Redesigning a helical minibinder against an M67 family peptidase

A tyrosine projects from a helix of the target, an M67 family peptidase from Thermoprotei, offering both an aromatic ring to lean on and a hydroxyl for hydrogen bonding. A 65-residue minibinder approaches this site with two helices and an N-terminal loop. All structures and binding outcomes described here come from computation, and none has been measured.

Target sequence: MKVLVIRKKDLVKIISEASKRTYEICGFLLGARKNNILEVLEVAFINNVSTVKEKAFYMDPIKIYNTLMYANRKSLEVIGIFHSHPNSTTPSRADLKYMRLWNIPWLIVNSYSKKYEAYILSNGRLEKIQVILKD

Starting binder: MKEYFTKEDYLELAIEDYEFYLENIKEYEEDKANGKERSPAIERDLRNMAKAHAKLIEQIKDELK

Structure prediction before any mutation:
Amino acid sequence: MKVLVIRKKDLVKIISEASKRTYEICGFLLGARKNNILEVLEVAFINNVSTVKEKAFYMDPIKIYNTLMYANRKSLEVIGIFHSHPNSTTPSRADLKYMRLWNIPWLIVNSYSKKYEAYILSNGRLEKIQVILKD
Amino acid sequence: MKEYFTKEDYLELAIEDYEFYLENIKEYEEDKANGKERSPAIERDLRNMAKAHAKLIEQIKDELK
Repeated sequence: MKVLVIRKKDLVKIISEASKRTYEICGFLLGARKNNILEVLEVAFINNVSTVKEKAFYMDPIKIYNTLMYANRKSLEVIGIFHSHPNSTTPSRADLKYMRLWNIPWLIVNSYSKKYEAYILSNGRLEKIQVILKD
Repeated sequence: MKEYFTKEDYLELAIEDYEFYLENIKEYEEDKANGKERSPAIERDLRNMAKAHAKLIEQIKDELK
């Protein structure tokens, strides 16, 4: 059973950035894995390059590549993806398709209510992940 | 000792993302052929993402030479 541990300041920053926009924000959670504990150490915001970013997110592949190279240099693992929805914390059908490719935790933030949930696909089934805040 | 992703690992990831976008473009075309309305902006996004991934794939291949 996986647990995502994130600093309050990092989660607050994600929520704050999501709330400032009318469009979906996105990026990577970088950190370390020890057994079932996934500890977020850095948050990498990546611009949403969708032409309809109020409804979808697409991350620039050059920015993805550069972020992966950066994480490698810092001995950080890409342990999650985050993005925001204006009115939900559940993955869309498009999200579920992309989660099959990026089968790591997904943190989804409701930019209006400021609620959040984390998910992973396990054997094709969507499962919630416990999110633990630390100071 | 932590294992690093090699450039070959990154190439595989880029190819998988590229194929993901090609599959989504094919689904868009099938929906359109079946009379379903789909957003032209989403089509442009998908085609732009496929094109950008193709460029990235060539970049990584060149770096591996």

That tyrosine is the target's Tyr65, and both binder helices reach it. The first helix also runs past target Lys97, Tyr98, Leu101 and Trp102, while the second covers target Ser50, Thr51, Tyr58 and Pro61. Every mutation is in the binder, and each mutant is compared with the baseline, the best design up to that point.

The K2V/A52L/I60Y mutant ranks far worse than the starting design and is discarded. Originally, binder Lys2 in the loop grazes target Ser75, while Ala52 and Ile60 in the second helix rest against target Pro61 and Tyr65. The larger replacements in the helix may crowd the interface, but the mutant cannot be placed reliably on the target, and no single mutation can be blamed.

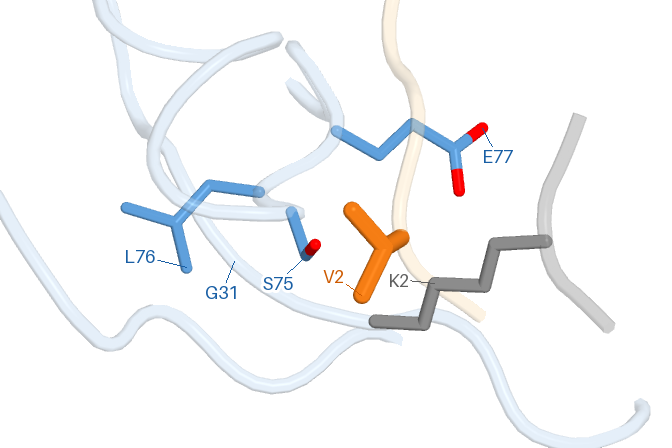
K2V near target Ser75, Leu76 and Glu77, with the mutant laid onto the earlier pose; close-ups show old side chains in gray, new ones in orange and target residues in blue. Only one of the repeated predictions is pictured each time, with dashes for its possible hydrogen bonds; the description keeps to bonds found in a majority of the models.

Y21L, in the first helix, ranks worse and is also dropped. Binder Tyr21 lies against target Tyr58, whereas with leucine the binding position becomes uncertain. The shorter, branched side chain probably cannot replace the broad contact between aromatic residues.

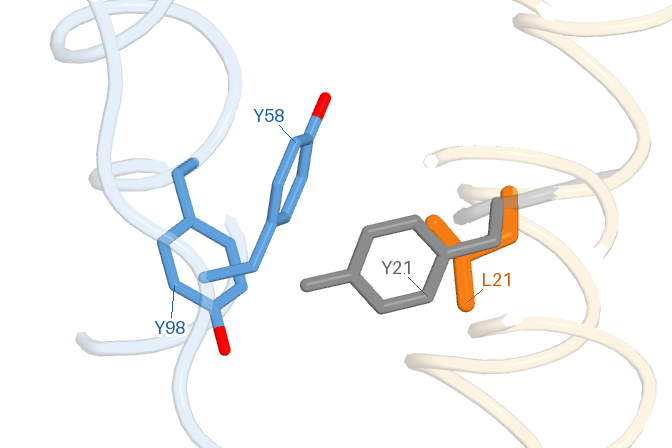
Y21L beside target Tyr58 and Tyr98.

With Y10M, the design ranks far better, and this mutant becomes the baseline. Binder Tyr10, in the first helix, meets target Tyr65, Leu68 and Met69 and hydrogen bonds to the Leu68 backbone. Methionine gives up that bond but keeps the same neighbors, suggesting that a flexible, nonpolar chain fits this hydrophobic patch more comfortably than a rigid ring. The binder's loop also gains contacts with target Asn72 and Ser75.

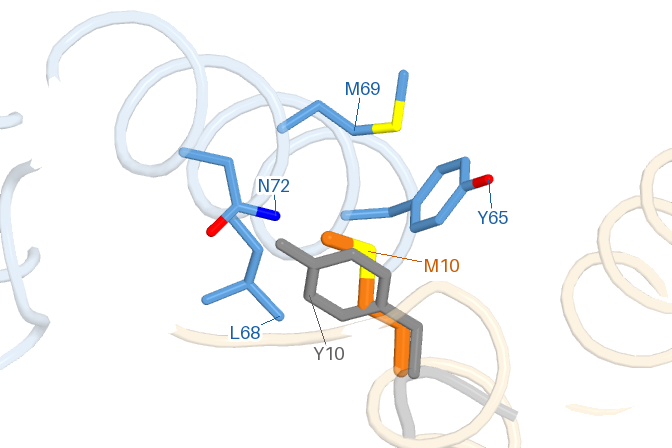
Y10M among target Tyr65, Leu68, Met69 and Asn72.

E3K/H53W ranks better, and both mutations are carried forward. In the loop, binder Glu3 touches target Asn72, whereas Lys3 forms a salt bridge with target Glu77. In the second helix, Trp53 keeps the histidine's contact with target Pro61 and extends to Ile64. The loop exchanges several other contacts, with binder Met1 reaching target Trp102 and Ile104. Either charge pairing or greater nonpolar coverage could explain the gain.

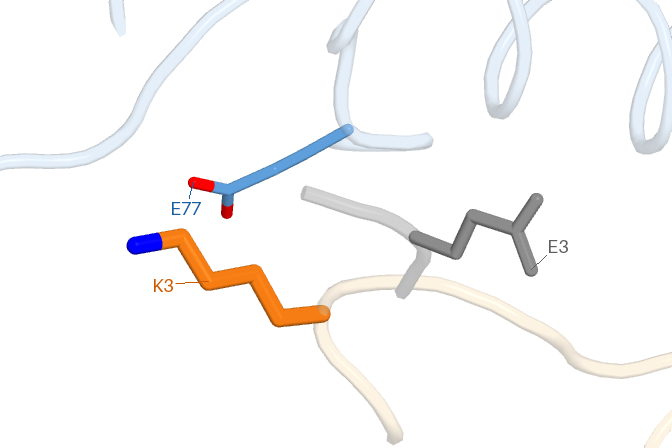
E3K beside target Glu77, with the old binder laid onto the new pose.

I42T leaves the ranking about the same and is not adopted here. Binder Ile42, in the second helix, touches target Val52, while the smaller, more polar threonine finds no lasting partner. The salt bridge from binder Lys3 disappears too, so neither interaction seems essential.

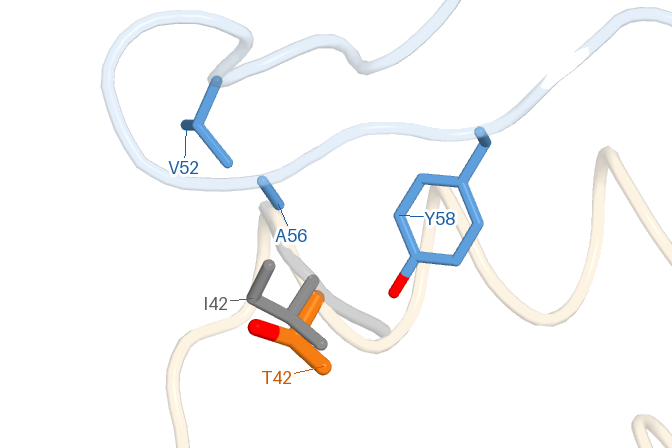
I42T near target Val52, Ala56 and Tyr58.

A33K likewise ranks about level with the baseline, which stays in place. Neither alanine nor lysine at this first-helix position makes sustained contact with the target, so the added charge presumably has nothing to engage.

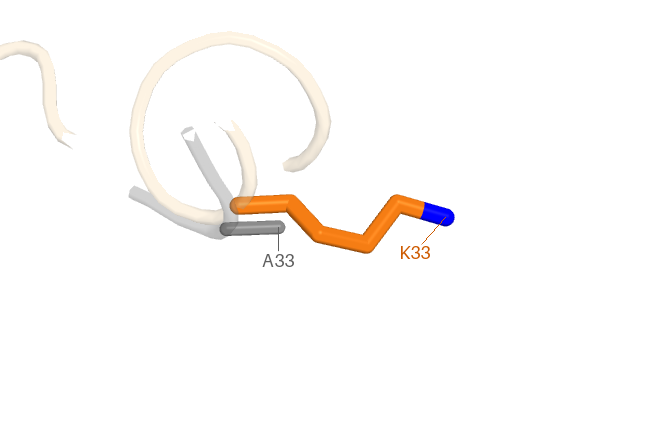
A33K, with no target residue close enough to be drawn.

The F5L/L13I/I42T mutant ranks better and becomes the baseline. In the loop, binder Leu5 preserves the phenylalanine's contact with target Leu68 and its backbone hydrogen bond to Asn72. In the first helix, Ile13 meets target Trp102 as leucine did, and Thr42 again lets go of target Val52. Binder Lys7 now reaches target Tyr65 and Met1 shifts from Ile104 to Val78, while Lys3 loses its salt bridge. Since I42T alone made little difference, the benefit may come from a subtly improved fit at position 5 or 13.

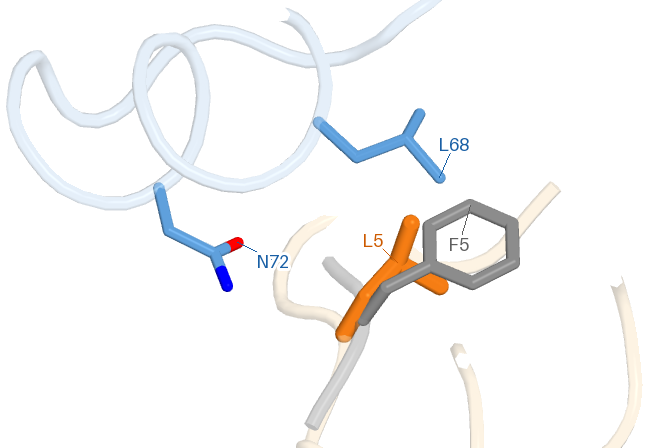
F5L beside target Leu68 and Asn72.

A41M/R44M/A52R, all in the second helix, ranks about the same and is not retained. Binder Met41 keeps the alanine's contact with target Val52 and adds a backbone hydrogen bond to Thr51, which position 44 only brushes before and after. Binder Arg52 stays against target Pro61, reaches Val49 and forms a salt bridge with Asp60. The added contacts do not explain the unchanged ranking.

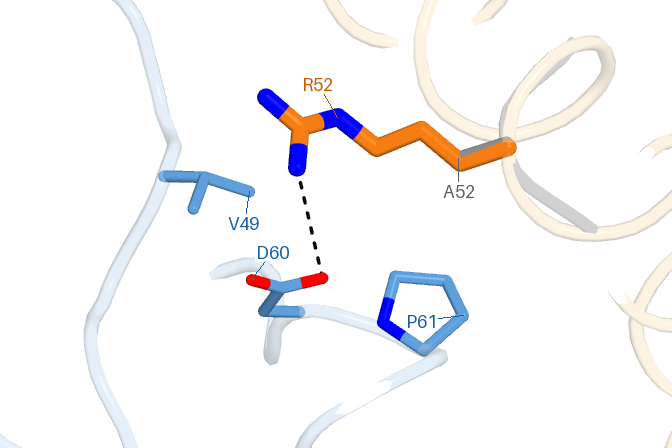
A52R near target Val49, Asp60 and Pro61.

K7I/I13Y, in the first helix, ranks worse, so the baseline stands. Binder Lys7 both lies against target Tyr65 and hydrogen bonds to it; isoleucine, which has no polar tip, meets Met69 instead. Binder Tyr13 loses the isoleucine's contact with target Trp102 and finds no stable substitute. Either loss could be responsible.

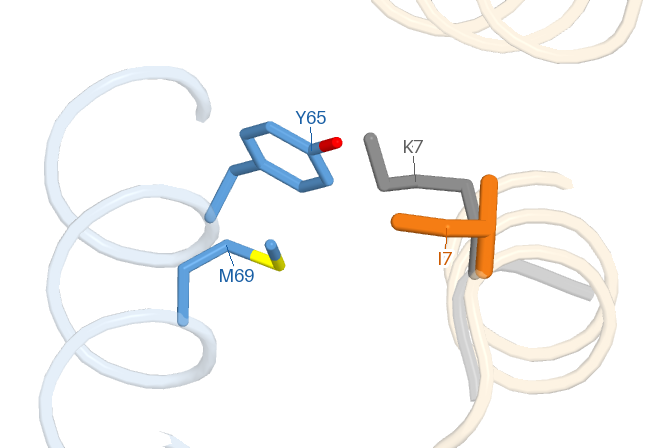
K7I near target Tyr65 and Met69.

The second-helix pair M49Y/I60L also ranks worse and is set aside. Binder Tyr49 keeps the methionine's contacts with target Tyr58 and Pro61 and adds Met59, hydrogen bonding to its backbone. Leu60, like isoleucine, rests against target Tyr65. However, binder Lys7 parts from target Tyr65 and Met10 from Met69, so the mutations may unsettle the first helix at a cost the new bond does not repay.

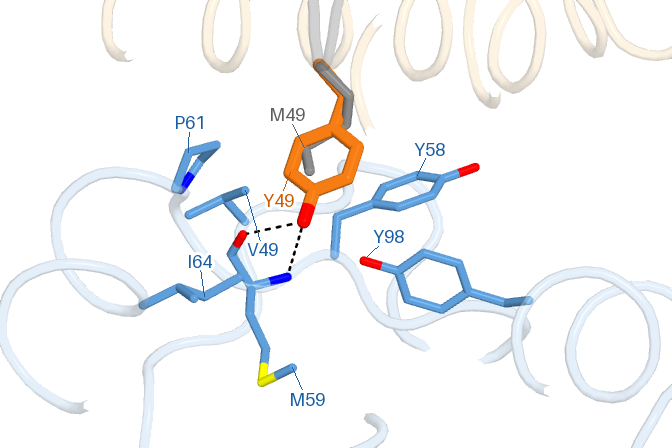
M49Y near target Val49, Tyr58, Met59, Pro61, Ile64 and Tyr98.

I13W/M49F/E63L ranks far worse, and none of its mutations is kept. Binder Trp13 still meets target Trp102 and adds Leu68. Phe49 retains target Tyr58 but trades Pro61 for Val49. Near the end of the second helix, Leu63 cannot make the glutamate's hydrogen bond to target Tyr65 and hardly reaches the ring, and binder Lys7 leaves it too. Stripping this tyrosine of polar partners is one plausible cause, and the bulkier rings at 13 and 49 are another.

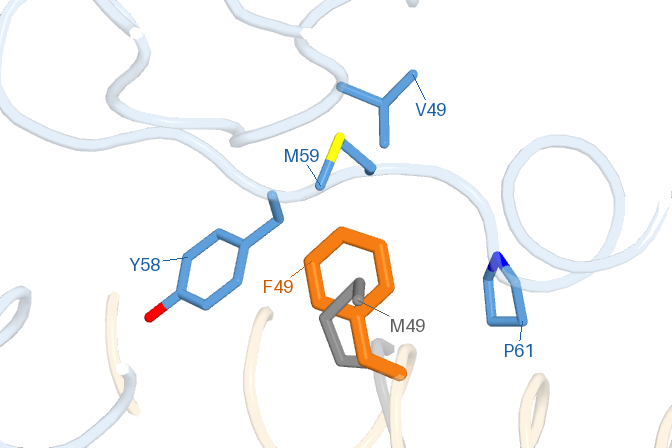
M49F near target Val49, Tyr58, Met59 and Pro61.

For K2R/K3R the ranking is essentially unchanged, and the lysines stay. These loop residues only skim the target around Glu77, as do the arginines. Exchanging one positive side chain for another seems to matter little at so loose an edge.

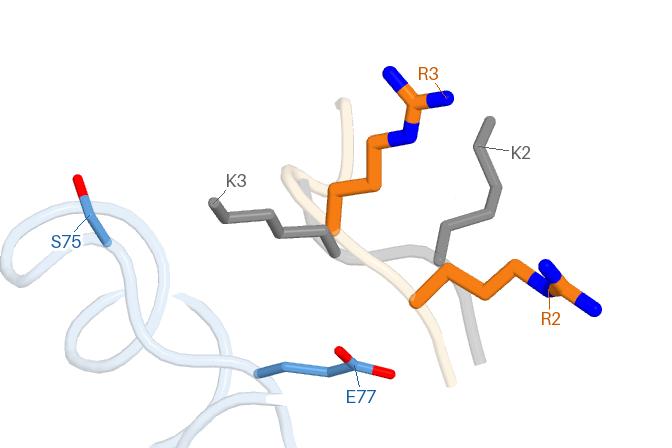
K2R and K3R near target Ser75 and Glu77.

M10E ranks far worse, leaving methionine in the baseline. Binder Glu10 still touches target Tyr65 and gains a hydrogen bond to Asn72, but abandons Leu68 and Met69. Binder Lys7 and Glu63 also stop resting against Tyr65. A carboxylate is costly to remove from water and covers nonpolar surface poorly, which likely outweighs the new bond.

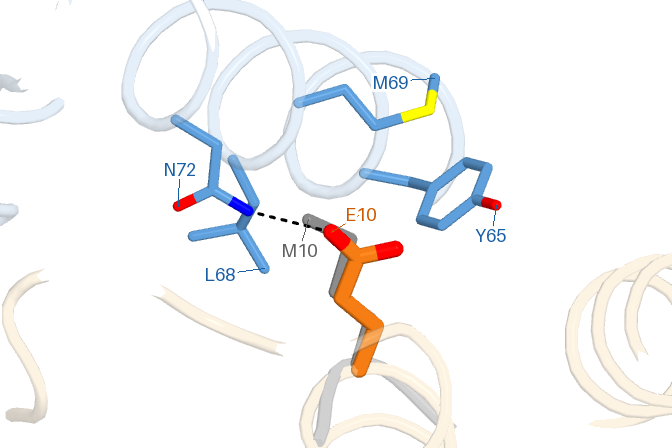
M10E among target Tyr65, Leu68, Met69 and Asn72.

Y4F ranks about equally with the baseline and is not taken up. In the loop, phenylalanine lies against target Asn72 just as tyrosine does, so the hydroxyl appears dispensable.

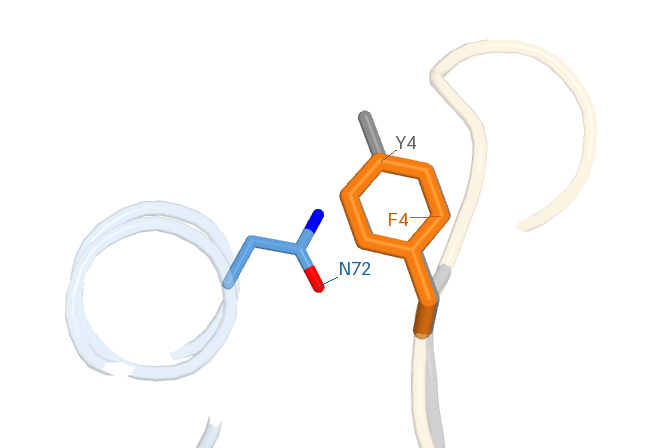
Y4F beside target Asn72.

The K3N/F20K mutant ranks far worse and is rejected. Binder position 3 remains at the fringe, near target Glu77. In the first helix, Phe20 spans target Lys97, Tyr98 and Leu101, whereas Lys20 keeps only Leu101. Binder Met1 and Lys7 also lose contacts. Replacing an aromatic ring with a positive charge near target Lys97 is the likelier cause, although F20K is not tested alone.

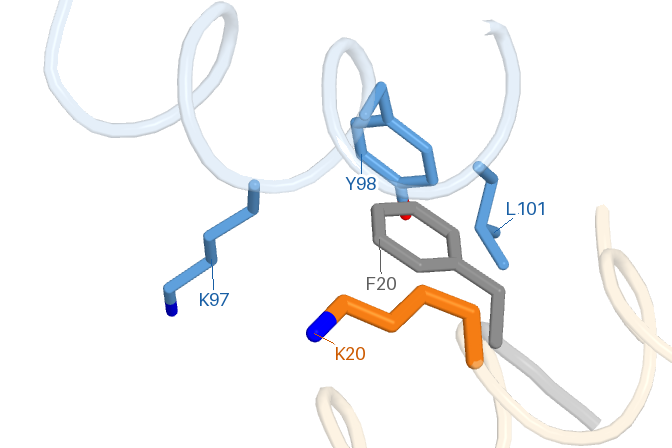
F20K near target Lys97, Tyr98 and Leu101.

Q59R makes no clear difference to the ranking, so glutamine remains. From the second helix, the longer arginine settles against target Tyr65, which glutamine only grazes. That tyrosine is already well surrounded, and a further neighbor may have little to add.

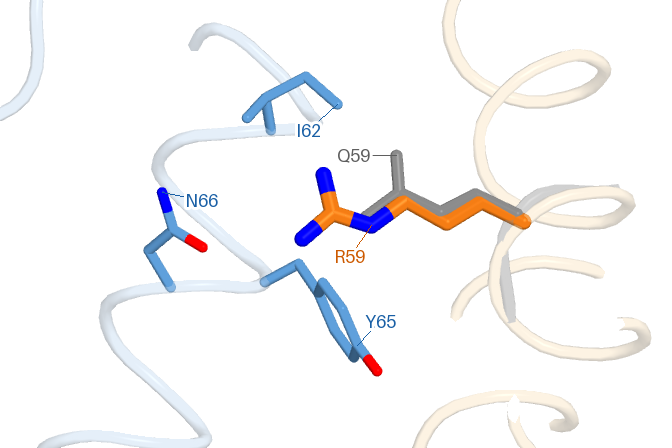
Q59R near target Ile62, Tyr65 and Asn66.

With Y4N the ranking again holds about level, and the baseline is kept. The small, polar asparagine makes only slight contact with target Asn72, while binder Lys3 moves against target Ser75. Together with Y4F, this suggests that the loop needs neither the hydroxyl nor the ring at position 4.

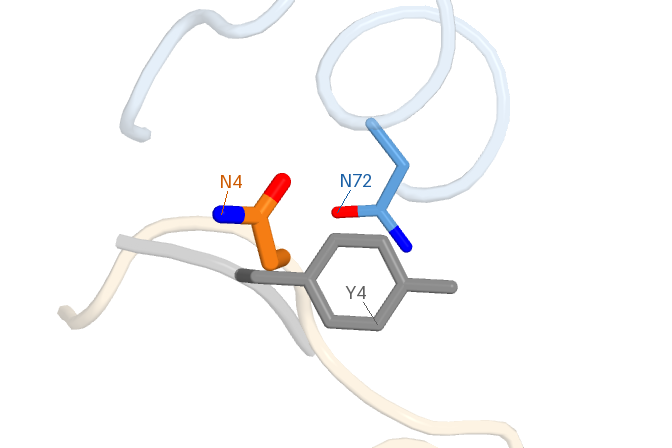
Y4N beside target Asn72.

The best design overall carries E3K/F5L/Y10M/L13I/I42T/H53W. It ranks far better than the starting binder, and its interface is predicted with confidence.

Final binder: MKKYLTKEDMLEIAIEDYEFYLENIKEYEEDKANGKERSPATERDLRNMAKAWAKLIEQIKDELK

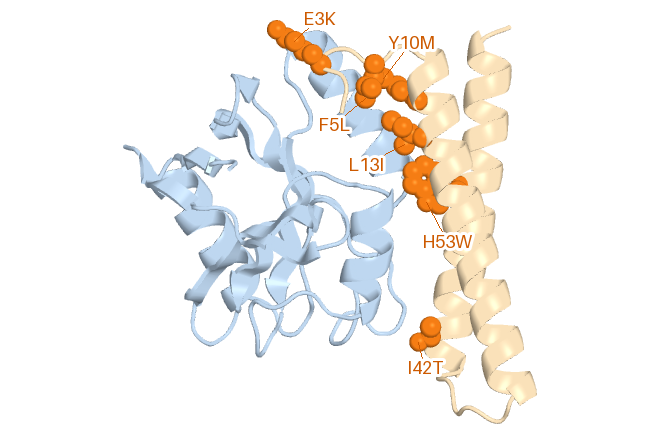
The final complex, with the target in pale blue, the binder in pale orange and side chains that differ from the start as orange spheres.

Against this target, the predictions favor a flexible, nonpolar side chain at binder position 10, covering target Tyr65, Leu68 and Met69. Methionine outranks both tyrosine and glutamate there, even though each of those makes a hydrogen bond. The predictions also favor aromatic Tyr21 against target Tyr58 and, less directly, Phe20 across target Lys97, Tyr98 and Leu101. Evidence from combined mutations supports aliphatic residues at binder positions 5 and 13, against target Leu68 and Trp102, along with Met49 and Trp53 around target Pro61 and the polar Lys7 and Glu63 beside target Tyr65. Binder Asp17, Asn24, Glu27 and Asp45 supply further modelled polar contacts, but their importance is untested.

Binder positions 2 to 4, 33, 42 and 59 tolerate at least some substitutions. The changes to avoid, on these predictions, are a charge at position 10 and loss of the ring at 21, and probably also a charge at 20, aromatic rings at 13 or 49, and removal of the polar partners of target Tyr65.